The target was an EthD domain-containing protein from Actinomycetes.

Target sequence: MPKLIGLFHRKDGLSAAEFRDYYENHHAPFAMSHFAHLFASYTRNYVDAPYADDGAPSHHDGVDVVTEIVFHDESAMHEMFAMAEQDPSLRGAIAADEAAFMNREANRILLVTDHESSAGPGPAEY

Starting nanobody, numbered sequentially along the chain: QVQLVESGGGLVQPGGSLRLSCAASRSINSHTSAGWYRQAPGKERESVASHLAFDYIQYADSVKGRFTISRDNAKNTVYLQMNSLKPEDTAVYYCTTFGFGDPEDSWGQGTQVTVSS

Predicted complex (target, then binder):
């Protein structure tokens, strides 16, 4: 199953909480409304460290969120890109929504191959 | 803004070949999509070939088997190899490049391809 990793940075002047709120309540629902049928999973991993605990606006050099998208198959991934190719209005809407909360120039997208180890049985009980 | 400069057009006899080039002012990579479009006089612009992100390639039925899209990311260049050209291929050819969620829908001036005896 193909997997994309997004390494995204918050827009200057946003707190970590404001960034997360926009992503969860606006951008993720927007993406789901167009592409949910193509996704096997859609996960946002917000970076908890090394951010300041007070939530003050900060432009760290680090990544603010690691987004994971797993597609059902290569055909589903290709369809997402074909939809964007065929619909400049959709591309414009995506760009505008990202610009509201992301530093888009810093964003990175990776196609990855994941490898997984089997989980252990857990700590022994006494 | 992306600047796109098409080249390689010209006059060719039926059955001939041309190779179009499109130089992009931004880096292109495996995540960048590119496409070739054409417009004949009095007709609507149509998609000819697309090199979508992660090497997903599509062709219009009218050119399938005759045209090949390719790219050289080191040179920021997209190519269209056109073989077995027909008079119906006569048009101005335009290229585009864009990232997913990128509103770049810029068109260059195009390059004229004329196929005639």
């Amino acid at each position: 199953m193909p997997k994309l990793i997004g390494l995204f940075h918050r827009k200057d002047g946003l707190s970590a909480a404001e960034f997360r709120d926009y992503y969860e309540n606006h951008h993720a629902p927007f993406a789901m409304s167009h592409f949910a049928h193509l996704f096997a999973s859609y996960t946002r991993n917000y970076v908890d460290a090394p951010y300041a605990d007070d939530g003050a606006p900060s432009h760290h050099d680090g990544v603010d969120v690691v987004t994971e998208i797993v597609f059902h198959d290569e055909s589903a991934m290709h369809e997402m890109f074909a939809m964007a190719e065929q619909d400049p209005s959709l591309r414009g809407a995506i760009a505008a929504d990202e610009a509201a909360f992301m530093n888009r120039e810093a964003n990175r997208i990776l196609l990855v191959t994941d490898h997984e180890s089997s989980a252990g049985p857990g700590p022994a009980e006494y | 803004q992306v600047q796109l400069v098409e080249s390689g057009g010209g006059l060719v006899q039926p059955g001939g070949s041309l190779r179009l080039s499109c130089a992009a002012s931004r880096s292109i990579n495996s995540h960048t999509s590119a496409g070739w479009y054409r417009q004949a006089p009095g007709k609507e612009r149509e998609s000819v070939a697309s090199h979508l992100a992660f090497d997903y390639i599509q062709y219009a039925d009218s050119v399938k088997g005759r045209f090949t899209i390719s790219r050289d990311n080191a040179k920021n260049t997209v190519y269209l190899q056109m073989n077995s050209l027909k008079p119906e291929d006569t048009a101005v050819y335009y290229c585009t490049t864009f990232g997913f969620g990128d509103p770049e829908d810029s068109w260059g001036q195009g390059t004229q391809v004329t196929v005639s005896s």

All structures and effects on binding described here came from computational predictions of the complex, and none was measured.

## Variant 1: Phe54 and Asp102

Changing the binder's Phe54 to Glu in CDR2 and Asp102 to Tyr in CDR3 was predicted to weaken binding. Neither the starting design nor the variant could be placed reliably on the target, so the comparison was uncertain and no contact could explain it. The starting design remained the baseline, the best design so far and the one on which further changes were made.

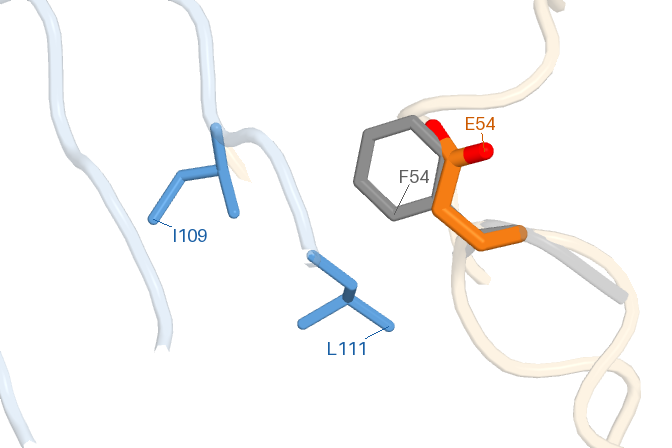
Phe54 to Glu near target Ile109 and Leu111, with the old binder laid onto the new pose, the old side chain gray, the new one orange and target residues blue. Each close-up shows one of several predicted models, with close polar atoms joined by dashes; the text goes by what most predictions agree on, which may be fewer bonds.

## Variant 2: Phe54

Phe54 to Met, made alone, was also predicted to weaken binding. Methionine kept the position hydrophobic while giving up the rigid aromatic ring, but both poses were again too uncertain to interpret. The baseline was unchanged.

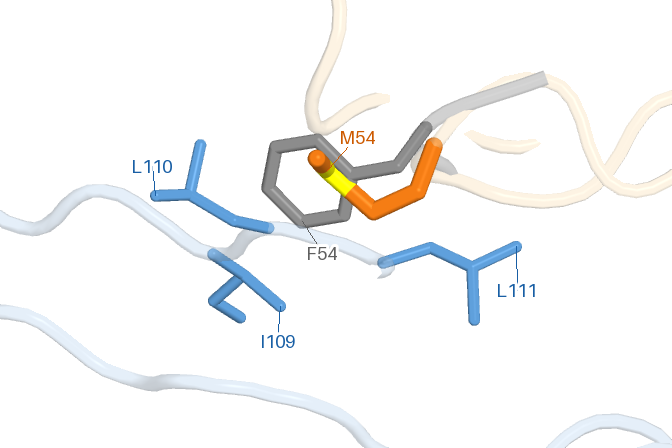
Phe54 to Met near target Ile109, Leu110 and Leu111, with the old binder laid onto the new pose.

## Variant 3: Ala53 and Gly101

Ala53 to Pro in CDR2, together with Gly101 to Ser in CDR3, was predicted to strengthen binding, and the variant became the baseline. A well-defined pose now emerged. Pro53 rested against the target's Phe81, while Ser101 lay against target Ile94 and Ala95 and formed hydrogen bonds with Glu98 and Arg104, including a backbone bond to the latter.

Proline restricts a loop's flexibility, and serine offers a hydroxyl that glycine lacks. Either could have helped, but their contributions were not separated.

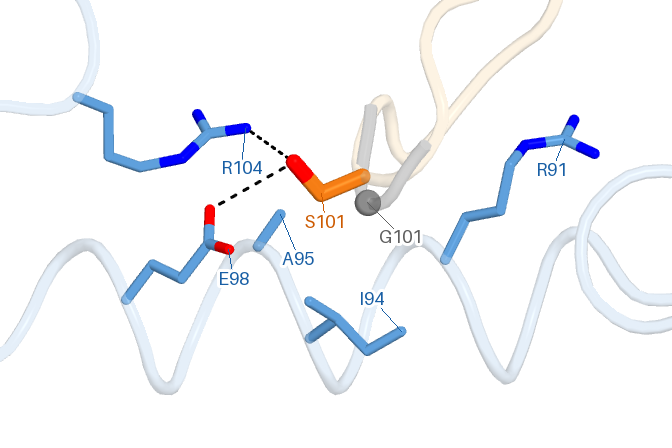
Gly101 to Ser, with target Arg91, Ile94, Ala95, Glu98 and Arg104.

## Variant 4: Leu52

Predicted binding weakened when Leu52 in CDR2 was changed to Val. The leucine had packed against Ala82 and Glu85 on a target helix, whereas the valine variant had no dependable pose. Valine is shorter and branches closer to the backbone, so it may have been unable to fill the same space. Leu52 was retained.

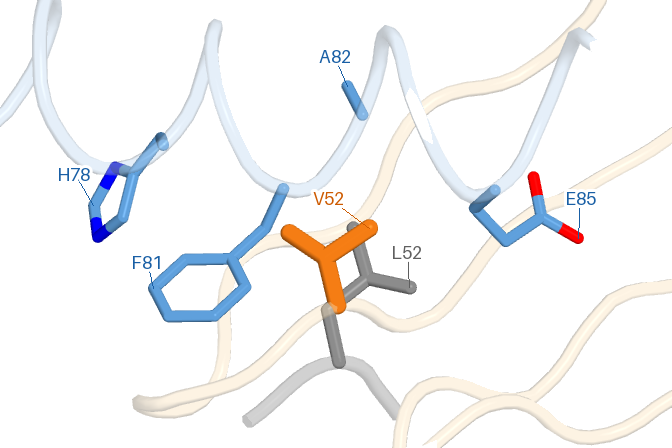
Leu52 to Val, with target His78, Phe81, Ala82 and Glu85.

## Variant 5: His31

In CDR1, His31 to Ile was predicted to strengthen binding and was carried forward. The histidine had both packed against Ile109, on a target strand, and formed a hydrogen bond to its backbone. Isoleucine kept only the packing, which suggested that a nonpolar partner for Ile109 was worth more here than the hydrogen bond.

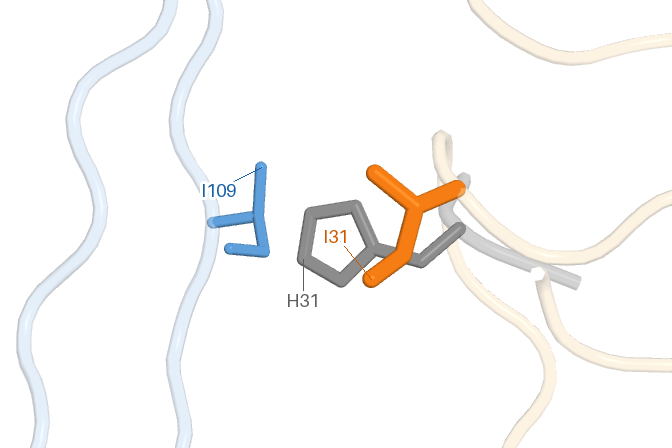
His31 to Ile beside target Ile109.

## Variant 6: Phe98

The change of Phe98 to Ser in CDR3 was predicted to weaken binding greatly and was discarded. The phenylalanine had lain against the target's Glu85 and Arg91, and with serine the complex could no longer be modelled with confidence. Although both target residues are charged, their side chains offer surfaces on which a ring can rest, and serine was probably too small to cover them.

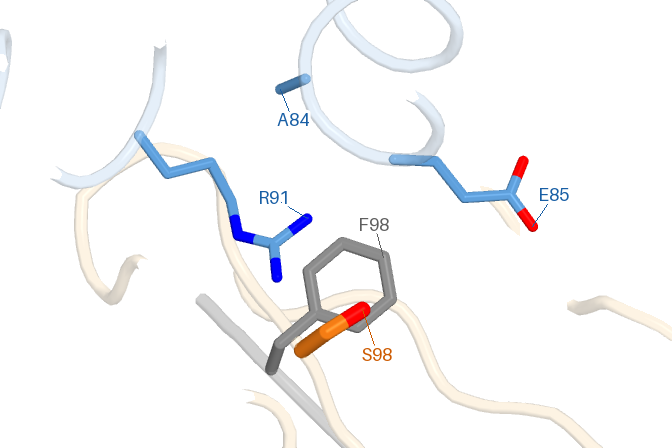
Phe98 to Ser, with the variant laid onto the earlier design's pose near target Ala84, Glu85 and Arg91.

## Variant 7: Phe54

Phe54 to Ile was predicted to weaken binding. In the baseline, the ring occupied a hydrophobic patch formed by target Leu4, Met77, Phe81 and Leu111. Isoleucine still reached Met77 and Leu111 but lost Leu4 and Phe81. Hydrophobicity alone therefore seemed insufficient, with the breadth of the ring needed to span the patch, and Phe54 stayed.

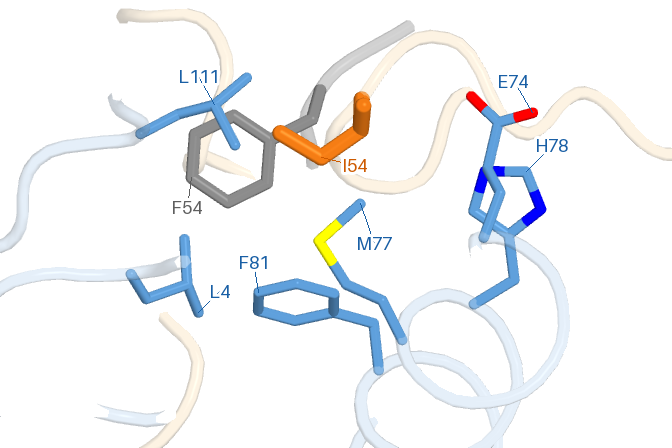
Phe54 to Ile, with target residues including Leu4, Met77, Phe81 and Leu111.

## Variant 8: Asp105

Weaker binding was predicted for Asp105 to Leu in CDR3. The aspartate had formed a salt bridge with the target's Arg91, while the uncharged leucine made no consistent contact and the binder adopted a different pose. The lost charge pair may have helped to orient the binder. The baseline kept Asp105.

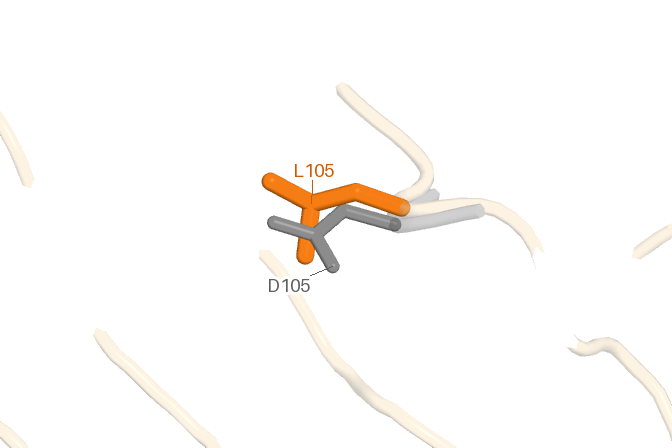
Asp105 to Leu, with the old binder laid onto the new pose and no target residue close enough to be drawn.

## Variant 9: Gln58

Changing Gln58 to Lys in CDR2 was predicted to strengthen binding, giving a new baseline. Glutamine had only grazed the target's Glu85, whereas lysine formed a salt bridge with it. The longer, positively charged side chain apparently turned a marginal contact into a useful one.

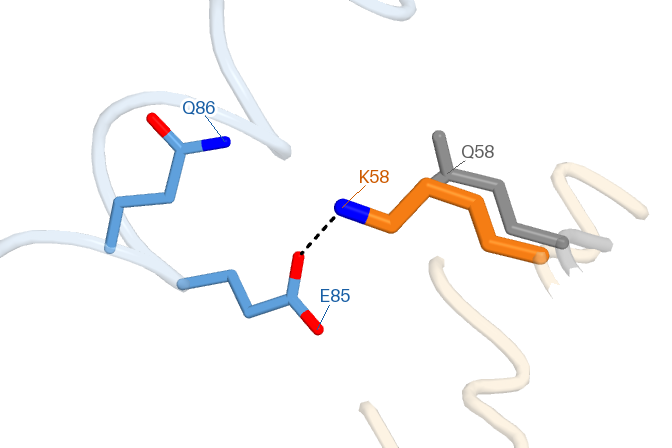
Gln58 to Lys, with target Glu85 and Gln86.

## Variant 10: Tyr56

Tyr56 to Glu in CDR2 was predicted to weaken binding substantially and was not kept. Like the tyrosine, the glutamate packed against the target's His78, and it even added a hydrogen bond to that residue. However, the salt bridge between binder Lys58 and target Glu85 disappeared. The new negative charge may have competed for Lys58, and the loss of the aromatic ring may have added to the cost.

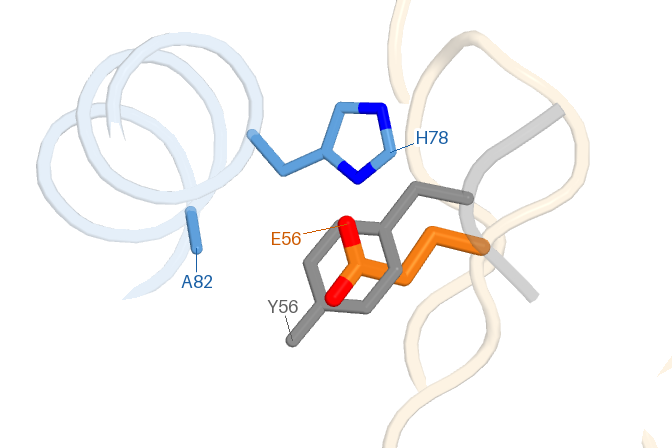
Tyr56 to Glu, with target His78 and Ala82.

## Variant 11: Gly99

Gly99 to Tyr in CDR3 was predicted to leave binding about the same. The glycine had only brushed the target's Arg91, and the much larger tyrosine did no more. The ring seemed to be accommodated without finding a useful partner, and the baseline kept its glycine.

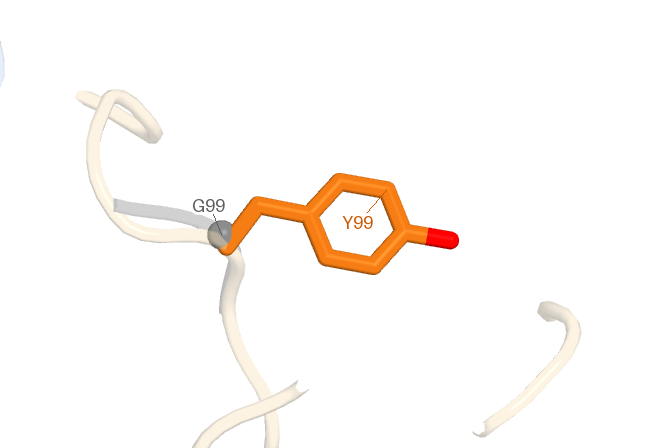
Gly99 to Tyr, with no target residue close enough to be drawn.

## Variant 12: Tyr56 and Lys58

The combination of Tyr56 to Gln and Lys58 to Asn was predicted to weaken binding. Gln56 still lay against target His78, but the short, neutral Asn58 made no lasting contact in place of the salt bridge to Glu85. That loss was a plausible cause, although removal of the tyrosine ring could also have contributed. Neither change was adopted.

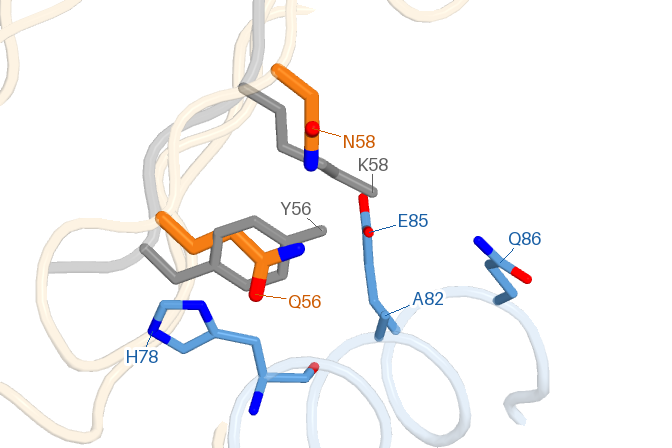
Tyr56 to Gln and Lys58 to Asn, with target His78, Ala82, Glu85 and Gln86.

## Variant 13: Phe98

Predicted binding was essentially unchanged when Phe98 was changed to His. The histidine rested against target Glu85 and Arg91, as the phenylalanine had. Taken with the serine variant, this suggested that the site needed the bulk of a flat ring but tolerated a polar one. With no clear gain, Phe98 stayed in the baseline.

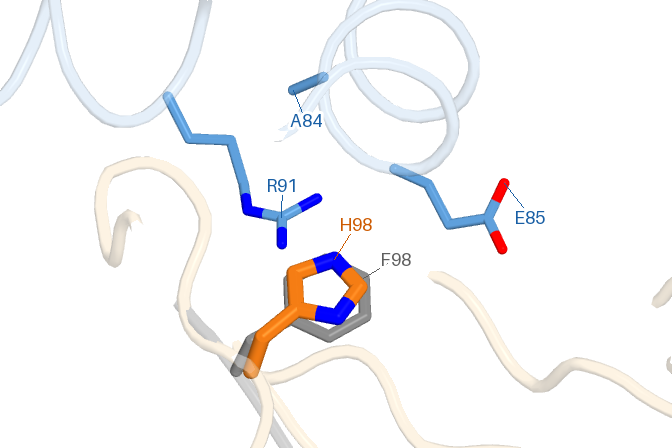
Phe98 to His, with target Ala84, Glu85 and Arg91.

## Variant 14: Phe100

Phe100 to Trp in CDR3 was predicted to strengthen binding and entered the baseline. Both side chains packed against target Phe35, Met80, Phe81, Ala84 and Ile94, so no new partner accounted for the gain. The larger indole ring probably filled this hydrophobic pocket more completely.

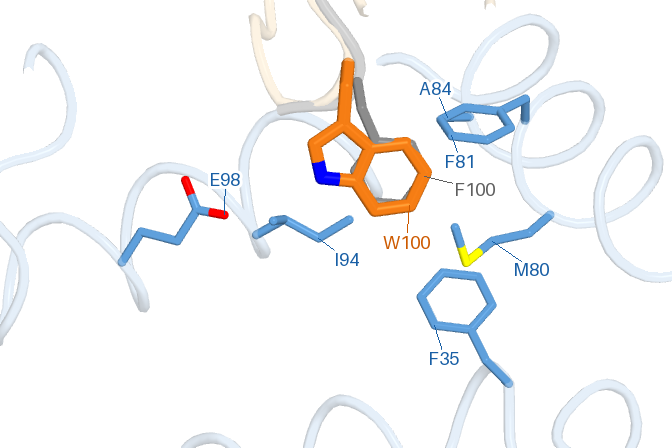
Phe100 to Trp, with target residues including Phe35, Met80, Phe81, Ala84 and Ile94.

## Variant 15: Pro53

A large weakening of binding was predicted for Pro53 to Tyr in CDR2. The tyrosine kept proline's contact with target Phe81 and added both packing and a hydrogen bond with His78, but its neighbours were disturbed. Binder Phe54 exchanged target Met77 for Leu110, and Tyr56 picked up Met77. Binder Ser50 lost its hydrogen bond to target Glu85, and Leu52 lost its packing against the same residue.

Replacing the compact, rigid proline with a bulky ring appeared to displace CDR2 at a cost greater than the local gains. Pro53 was retained.

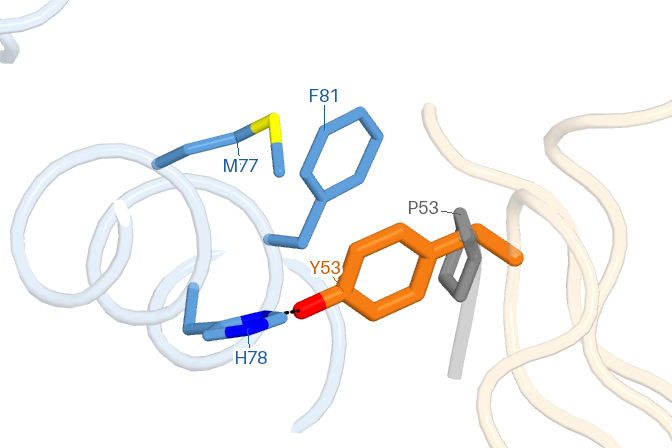
Pro53 to Tyr, with target Met77, His78 and Phe81.

## Variant 16: Gly99

Gly99 to Tyr, now made beside Trp100, was predicted to strengthen binding and was carried forward. Where glycine had grazed target Arg91, the tyrosine lightly touched Arg104, Asn107 and Ile109. Elsewhere, binder Ile31 gained packing against target Phe81, and Trp100 against Ile109. In exchange, binder Phe54 lost target Met77, Trp100 lost Phe35 and Ser101 lost Ala95.

The tyrosine's own contacts were slight, so the benefit may have come from this resettling of the interface. The same change had been neutral beside Phe100, indicating that its value depended on its neighbour.

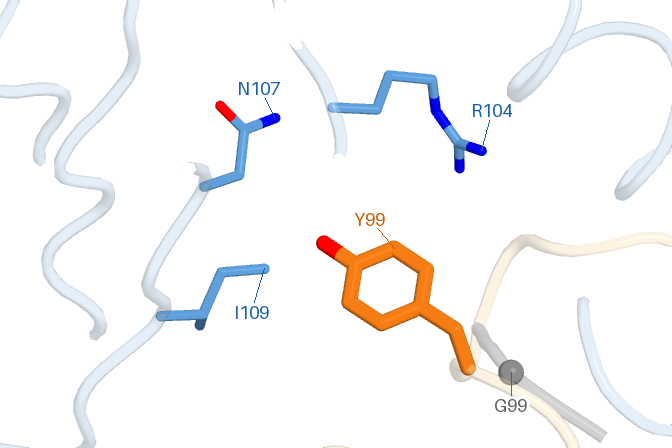
Gly99 to Tyr, with target Arg104, Asn107 and Ile109.

## Variant 17: Phe54 and Tyr99

Together, Phe54 to Pro and Tyr99 to His were predicted to weaken binding severely, and both were discarded. Phe54 had packed against target Leu4, Phe81, Ile109 and Leu111, and Tyr99 had skimmed Arg104, Asn107 and Ile109. The variant had no reliable pose. Proline would remove the ring from the hydrophobic patch and constrain the backbone next to Pro53, making it a likely cause, but the effect of His99 was not isolated.

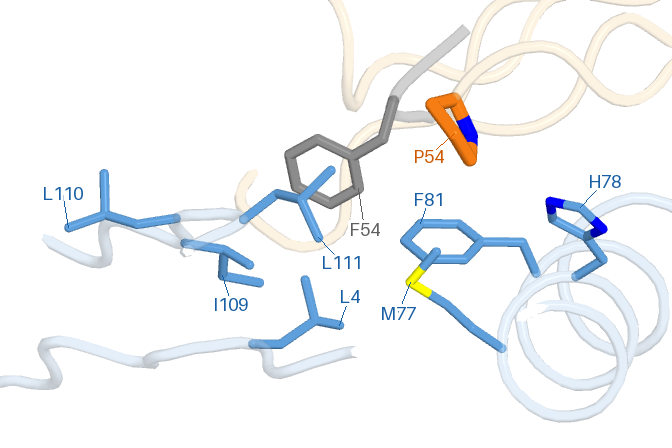
Phe54 to Pro, with target residues including Leu4, Phe81, Ile109 and Leu111.

## Variant 18: Tyr99

Tyr99 to Phe, which removed only a hydroxyl group, was predicted to weaken binding. The ring still brushed target Arg104 and Ile109 but no longer reached Asn107, and binder Trp100 lost its packing against Ile109. The hydroxyl may have helped to position this part of CDR3, although no hydrogen bond was identified for it. Tyr99 was kept.

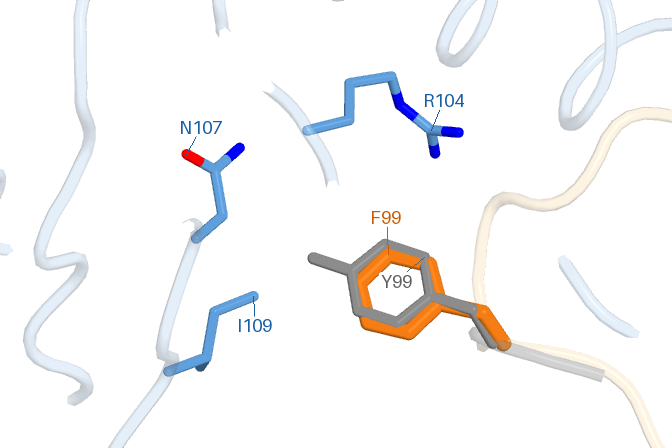
Tyr99 to Phe, with target Arg104, Asn107 and Ile109.

## The resulting design and the target's preferences

The best design was variant 16, which carried His31 to Ile, Ala53 to Pro, Gln58 to Lys, Gly99 to Tyr, Phe100 to Trp and Gly101 to Ser. It was predicted to bind far more strongly than the starting nanobody, and its interface was modelled with confidence.

Final sequence: QVQLVESGGGLVQPGGSLRLSCAASRSINSITSAGWYRQAPGKERESVASHLPFDYIKYADSVKGRFTISRDNAKNTVYLQMNSLKPEDTAVYYCTTFYWSDPEDSWGQGTQVTVSS

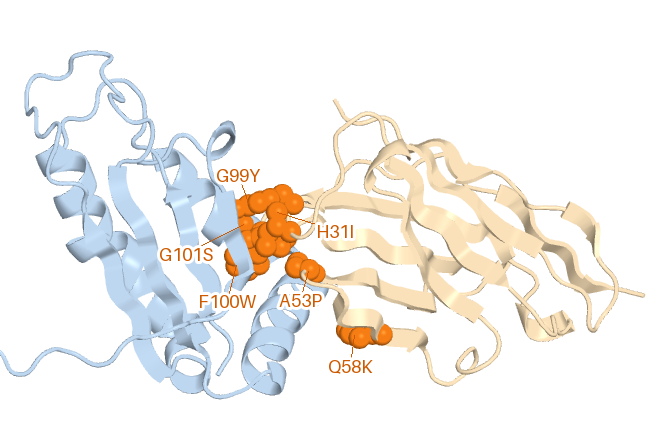
The whole final complex, with the target pale blue, the binder pale orange and the side chains that differ from the start shown as orange spheres.

The predictions favored a hydrophobic core around the target's Phe81, which was contacted by binder Ile31, Leu52, Pro53, Phe54 and Trp100. The preferred side chains were an aliphatic one at position 31 against target Ile109, leucine's reach at 52 and a compact proline at 53. Broad aromatic rings suited position 54, against target Leu4, Ile109 and Leu111, and position 100, against Met80, Ala84 and Ile94.

Around this core, the predictions favored a positive charge at binder position 58 for target Glu85, which also formed a hydrogen bond with Ser50. Rings were preferred at 56, against target His78, and at 98, against Glu85 and Arg91. Tyrosine helped at 99 once Trp100 was present, and Ser101 supplied a hydrogen bond to target Arg104. Aspartate was preferred to leucine at 105, although its salt bridge to Arg91 was not among the final contacts.

The changes to avoid, on these predictions, were smaller side chains at binder positions 52 and 54, a very small one at 98, a bulky one at 53 and a negative charge at 56. An added hydrogen bond did not compensate when CDR2 lost its contacts with the target's Glu85.